The binder covers a mixed surface on an HNH nuclease domain-containing protein from Microvirga. Near the target's N-terminus, a helix presents hydrophobic side chains between charged ones, and the loops of the site add leucines and arginines.

Target sequence: MKAAQRIKLFETIFARDGGRCVYCGVEAHRLGKGLGRSPALATLDHVVPRSQGGPLNPANLVLACQACNNQRGIMDAEEFRALKQRMPLP

Starting sequence of the 65-residue minibinder: SVVDLAKKVLDFAKENYPEEAEELRESFEEILKNGSERDLEDFIAYMISILGISHDERLSIILKQ

The two are predicted to dock like this:
Amino acid sequence: MKAAQRIKLFETIFARDGGRCVYCGVEAHRLGKGLGRSPALATLDHVVPRSQGGPLNPANLVLACQACNNQRGIMDAEEFRALKQRMPLP
Amino acid sequence: SVVDLAKKVLDFAKENYPEEAEELRESFEEILKNGSERDLEDFIAYMISILGISHDERLSIILKQ
């Protein structure tokens, strides 16, 4: 996969999901100059985990903040989404 | 810098995901020649995502810089 294709994939998912984490709904931030560690950093999360053979394509990717991506781990995406919906932030 | 940050993520990938690190490094060099700073920022986020390393404490340290 060429560099332009890798960048385009990220931009495509970011725009498709409205710049918000699909799990908790916070605005996800693109990496910028001076950006420190951020739980809201925009990342791509595999619906079927990569370790389980999940493909790197738009059908298997969602936009997630770094915190949710990290918290989900290998949990089923639908189960994790439901968990986040039932446990509103304090 | 953004370039230095990308190099640190690539070094992490080389140590932990050597099969993928070569392709990522080639893409990095392509972006350095033909891309913008914005392109490089998006590529870093791409690498973090596909390497499955968002939960690694060492990555958090790298991103802080």

Every structure and outcome described here reflects a computational prediction of the interface, not a laboratory measurement.

At the start, binder helices 2 and 3 make most of the contacts. Binder I31 rests against target A3 and I7, while binder D42 and A45 cover target F10. Binder E20 and E23 form salt bridges with target R50 and R6, respectively. Some charges are less well matched: binder R38 is near target R30, and binder D42 is near target E11. Each mutant is built on the best design so far, the template, and compared with it.

With E30A and R38W, the binder is expected to bind less tightly. In the template, E30 on helix 2 touches target A3. Binder R38 on helix 3 lies against target R30 despite their shared charge, and hydrogen bonds to the backbone of target L31. The mutant cannot be placed reliably, so its contacts are unknown, but it may give up more than it gains by easing the repulsion.

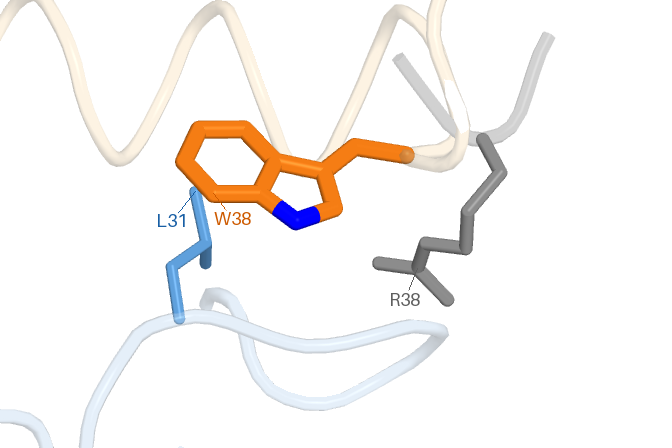
Binder R38W near target L31, with the template overlaid on the new pose, the old side chain gray, the new one orange and the target blue. These views use one predicted model apiece and draw its polar contacts as dashes; only those that persist from model to model count as bonds in the text.

The pair I31V and D42N is predicted to reduce affinity. Valine shortens the helix 2 side chain that reaches target A3 and I7. Asparagine on helix 3 removes the negative charge beside target E11, but that charge also makes a salt bridge to target R30. No dependable pose emerges, and either mutation could be responsible.

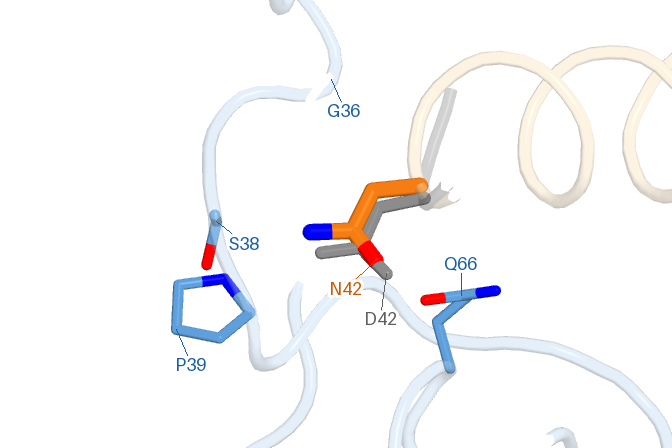
Binder D42N, with the template overlaid on the new pose, and target G36, S38, P39 and Q66.

With I48Q and S54R applied, modelled binding is reduced. Binder I48 on helix 3 only grazes target L41, and binder loop residue S54 skims target Q66, N69 and N70. Such light contacts do little to explain the loss, and the mutant's placement is uncertain.

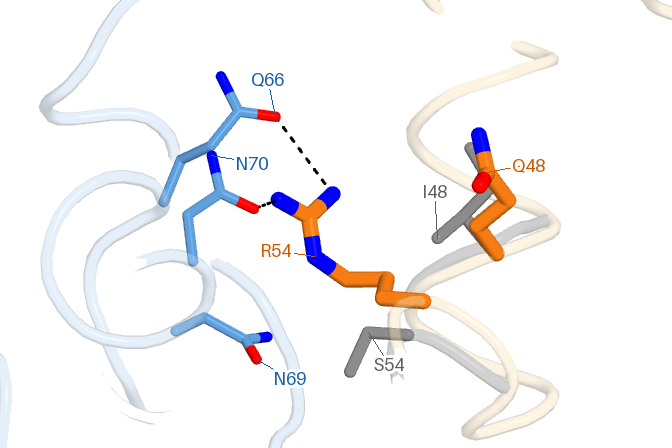
Binder S54R and I48Q, with the template overlaid on the new pose, and target Q66, N69 and N70.

When S49I and L51W are introduced into helix 3, the predicted complex is weaker. Binder S49 nestles against target L44 and hydrogen bonds to its backbone, while binder L51 hardly reaches target R50. The mutant has no trustworthy pose. Isoleucine lacks serine's hydroxyl, which is one plausible cause, though the bulky tryptophan may also contribute.

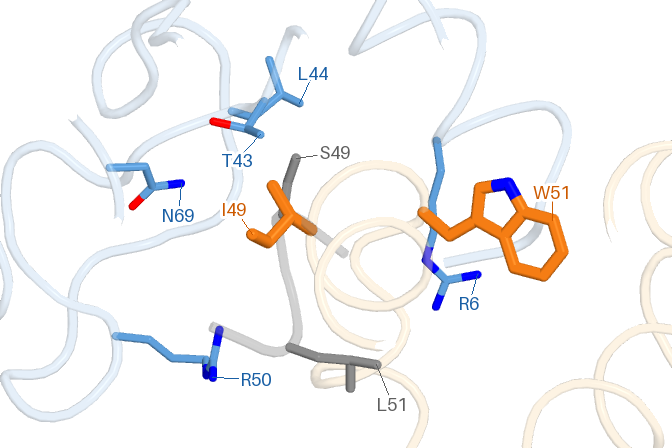
Binder S49I and L51W with target R6, T43, L44, R50 and N69.

After D42T, computed binding improves. The aspartate on helix 3 covers target F10 and pairs with target R30, but sits beside the like charge of target E11. Threonine gives up the salt bridge, fits against target I7, F10 and E11, and hydrogen bonds to E11. Its methyl and neutral hydroxyl seem to suit this partly hydrophobic, partly acidic spot. Although binder F43 loses its packing against target R6, this mutant becomes the template.

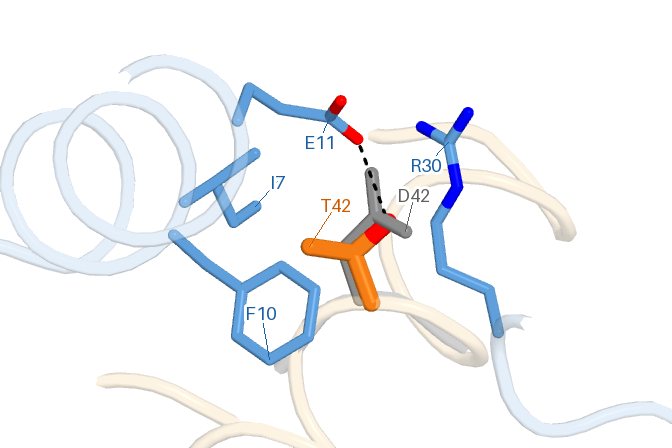
Binder D42T with target I7, F10, E11 and R30.

The mutant carrying L24K and F43M falls far short of the template in predicted binding. Binder L24 on helix 2 and F43 on helix 3 only brush target R6, so direct contacts do not account for so large a drop. They may support the binder's own core, where lysine would be costly, but no reliable pose is available to check this.

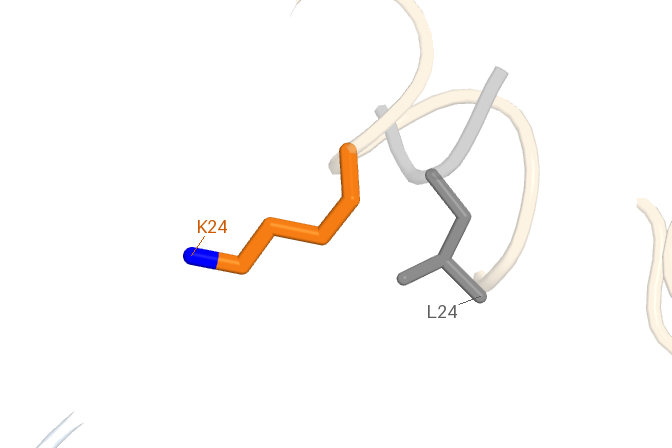
Binder L24K, with the template overlaid on the new pose and no target residue close enough to draw.

With R38I and E41L on helix 3, the binder is expected to hold the target less tightly. Isoleucine removes the positive charge near target R30 but finds no lasting contact. Leucine touches target L31, as the glutamate already does, and binder L5 gains contact with target L35. These changes leave the loss unexplained.

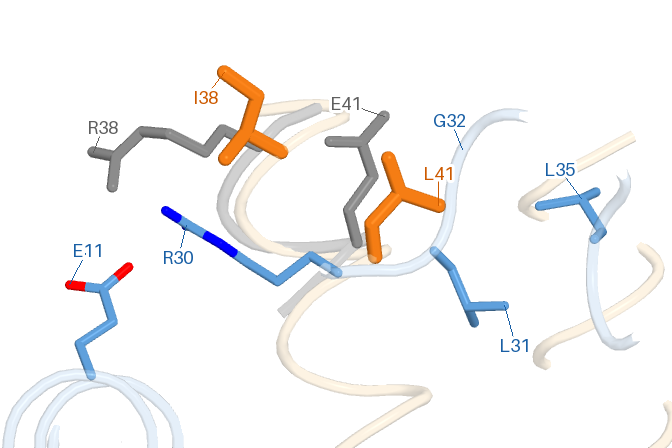
Binder E41L and R38I with target E11, R30, L31, G32 and L35.

The mutation S54Q is predicted to be about neutral for affinity. In the template, this loop serine has a backbone hydrogen bond to target Q66. Glutamine instead lies against target N69 and hydrogen bonds to it. The exchange of polar contacts appears roughly even, and the template keeps its serine.

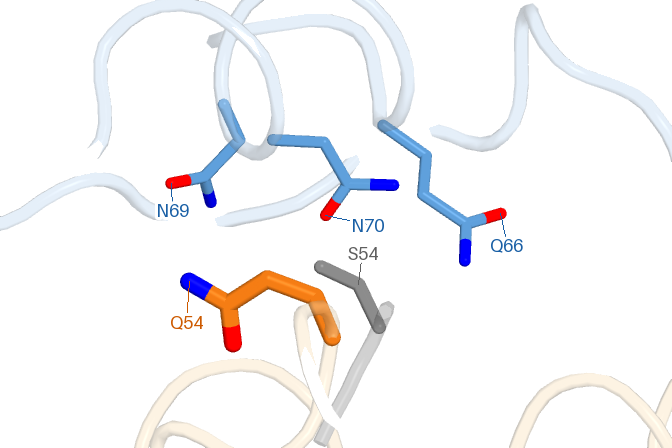
Binder S54Q with target Q66, N69 and N70.

With T42N and S49V applied, modelled binding is greatly reduced. On helix 3, asparagine lacks the methyl that threonine offers to the patch around target I7 and F10, and valine cannot reproduce serine's hydrogen bond to the backbone of target L44. Disturbing both sites could explain the size of the loss, although the mutant's pose is unresolved.

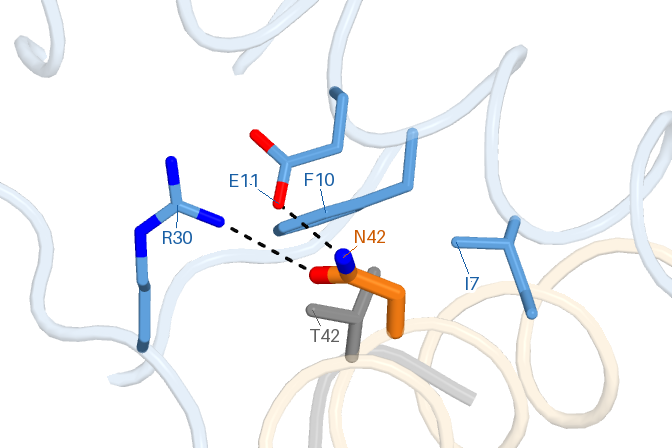
Binder T42N with target I7, F10, E11 and R30.

When V2A and H55Y are introduced, the predicted complex is tighter. On helix 4, histidine touches target N70, whereas tyrosine lies against target P39 and hydrogen bonds to the backbone of target R37. Binder position 2 goes from no stable contact to grazing target L35. Elsewhere, binder T42 gains a hydrogen bond to target R30, and binder F43 and I48 settle against target R6 and L41, respectively. Aromatic rings often pack well on proline, which may help here, but the effects cannot be separated. Both mutations enter the template.

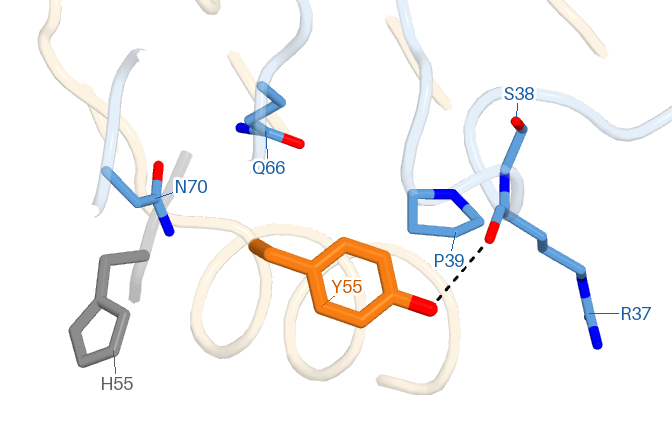
Binder H55Y with target R37, S38, P39, Q66 and N70.

After Y46W, computed binding deteriorates. The tyrosine on helix 3 touches target R6 and L56 and hydrogen bonds to R6. Tryptophan spreads across target M1, R6, L9, L44 and L56, but the hydrogen bond disappears, as does the packing of binder T42 against target E11. A broader footprint apparently does not make up for a well-placed hydroxyl.

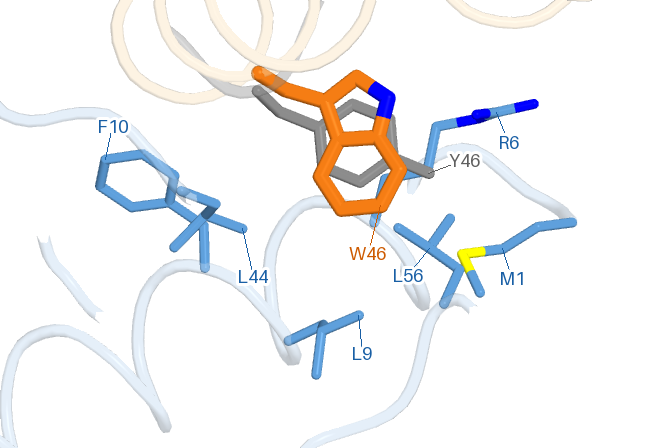
Binder Y46W with target M1, R6, L9, F10, L44 and L56.

The mutant carrying S49D and S54A is predicted to bind far less well than the template. Binder S49 fits against target T43 and L44 and bonds to the L44 backbone, while binder S54 only skims target Q66 and N70. No credible pose is found. Forcing a charge into the snug site at binder position 49 is the likelier problem, though that mutation is not tested alone.

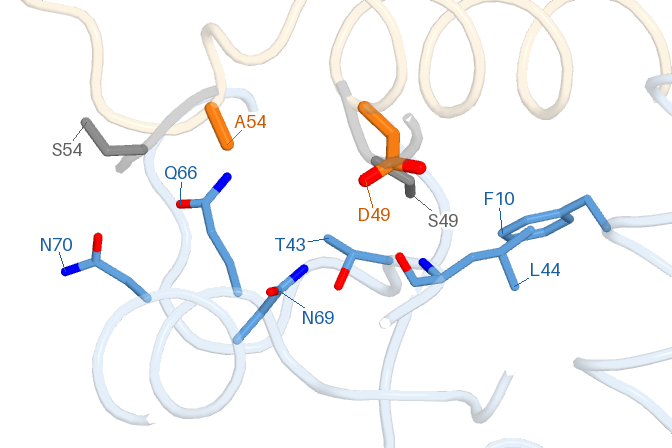
Binder S49D and S54A with target F10, T43, L44, Q66, N69 and N70.

With S54T and R58Y, the binder is expected to bind about as tightly as before. Binder R58 on helix 4 hydrogen bonds to target Q66 and the backbone of target G36 and S38, and touches target L41. Tyrosine simply rests on target G36. Meanwhile, binder T54 makes firmer contact with target N70, and binder Y55 gains target Q66. New packing may offset the lost hydrogen bonds. Neither mutation is kept.

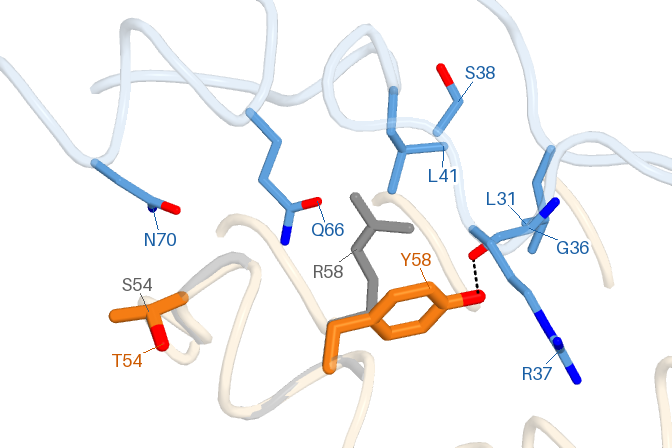
Binder R58Y and S54T with target L31, G36, R37, S38, L41, Q66 and N70.

The pair I48N and Y55V is predicted to lower affinity. Asparagine trades hydrophobic contact with target L41 for a hydrogen bond to target Q66, and valine loses the tyrosine's hold on target R37 and P39. Hydrogen bonds also vanish from binder T42, I53 and R58 to target R30, Q66 and G36, respectively, which suggests a disturbance well beyond the mutated sites.

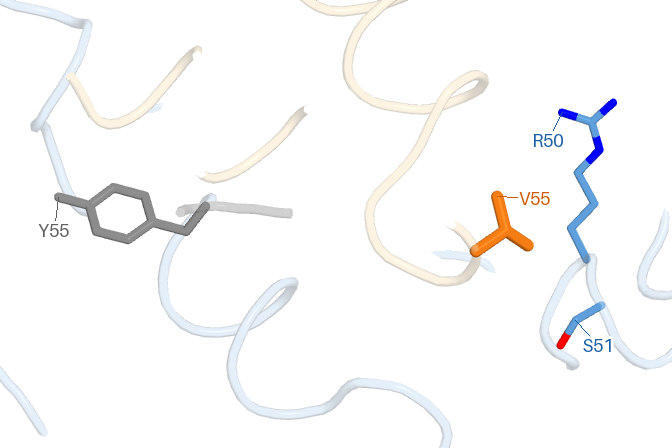
Binder Y55V, with the template overlaid on the new pose, and target R50 and S51.

With Y17Q and L63A applied, modelled binding is enhanced. Binder loop residue Y17 has no consistent partner, whereas glutamine hydrogen bonds to target R50. On helix 4, alanine gives up only a faint contact with target R37. Binder F43 and Y46 lose their packing against target R6 and L56, respectively. The new hydrogen bond may outweigh these losses, but either mutation could contribute, and both pass into the template.

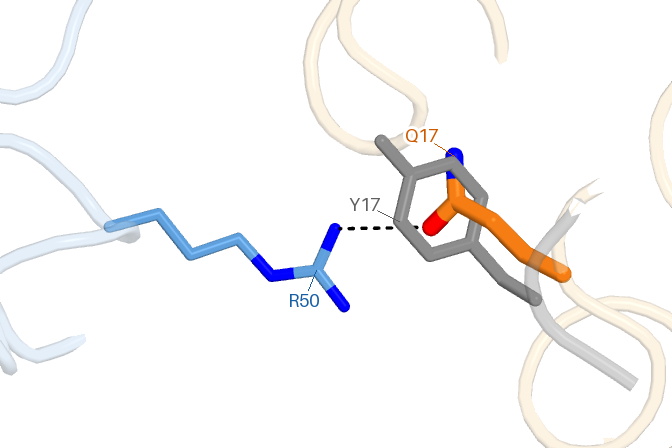
Binder Y17Q with target R50.

When S1L is introduced, the predicted complex is weaker. At the binder's N-terminus, serine and leucine alike just brush target L35. Farther off, binder Y46 gains contact with target L44, and binder T42 loses its hydrogen bond to target R30. That loss may matter, but the local contacts offer no explanation.

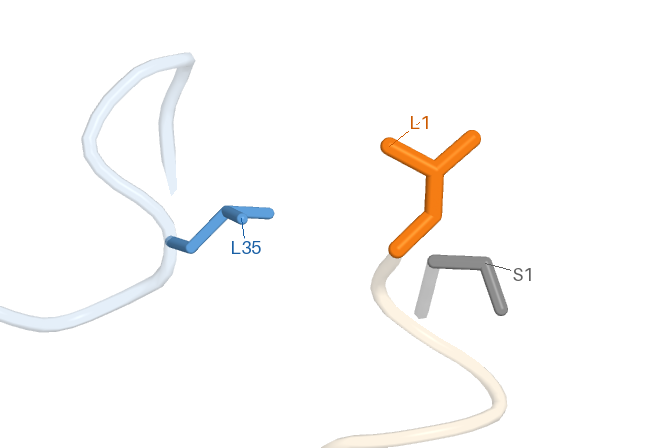
Binder S1L with target L35.

After D11K and A45L, computed binding improves. Binder A45 on helix 3 touches only target F10, whereas leucine also reaches target R30, L31 and L41, probably filling hydrophobic space that alanine leaves open. Binder position 11 on helix 1 has no persistent target contact before or after, though its charge reversal could act indirectly. Both mutations are kept.

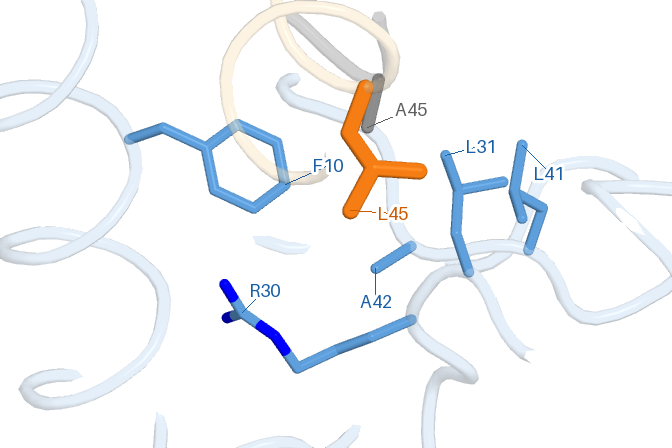
Binder A45L with target F10, R30, L31, L41 and A42.

This mutant is the best design overall. It carries V2A, D11K, Y17Q, D42T, A45L, H55Y and L63A, has a confidently modelled interface, and is predicted to bind far better than the starting design.

Final sequence: SAVDLAKKVLKFAKENQPEEAEELRESFEEILKNGSERDLETFILYMISILGISYDERLSIIAKQ

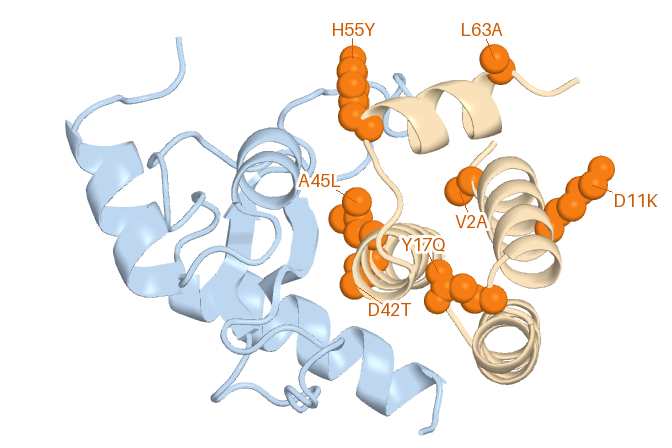
The whole final complex, with the target pale blue, the binder pale orange and side chains that differ from the start as orange spheres.

Against this target, the predictions favor an interface centred on binder helix 3. At position 42 they prefer threonine, which can both pack against target I7 and F10 and hydrogen bond to target E11; this is the only gain traced to a single mutation. With less certainty, since the evidence comes from paired mutations, they favor leucine at binder position 45 among target F10, L31 and L41, a hydrophobic side chain at binder position 48, and a small hydroxyl at binder position 49 for the backbone of target L44. At binder position 46, they prefer a tyrosine that bonds to target R6.

Around this centre, the favored design meets target R50 and R6 with polar and acidic groups from binder Q17, E20, E23 and S27, and covers target A3 and I7 with binder I31. Binder Y55 supplies an aromatic ring for target P39, and binder R58 bonds to the backbone of the same loop, although positions 54 and 58 tolerate some change. The predictions discourage tryptophan at binder position 46 and leucine at position 1. They also disfavor the combinations that replace binder S49, R38 or I48, or put a charge at binder L24. Extra bulk or the removal of a like charge is therefore no guarantee of a predicted gain, so weigh what the old side chain already provides.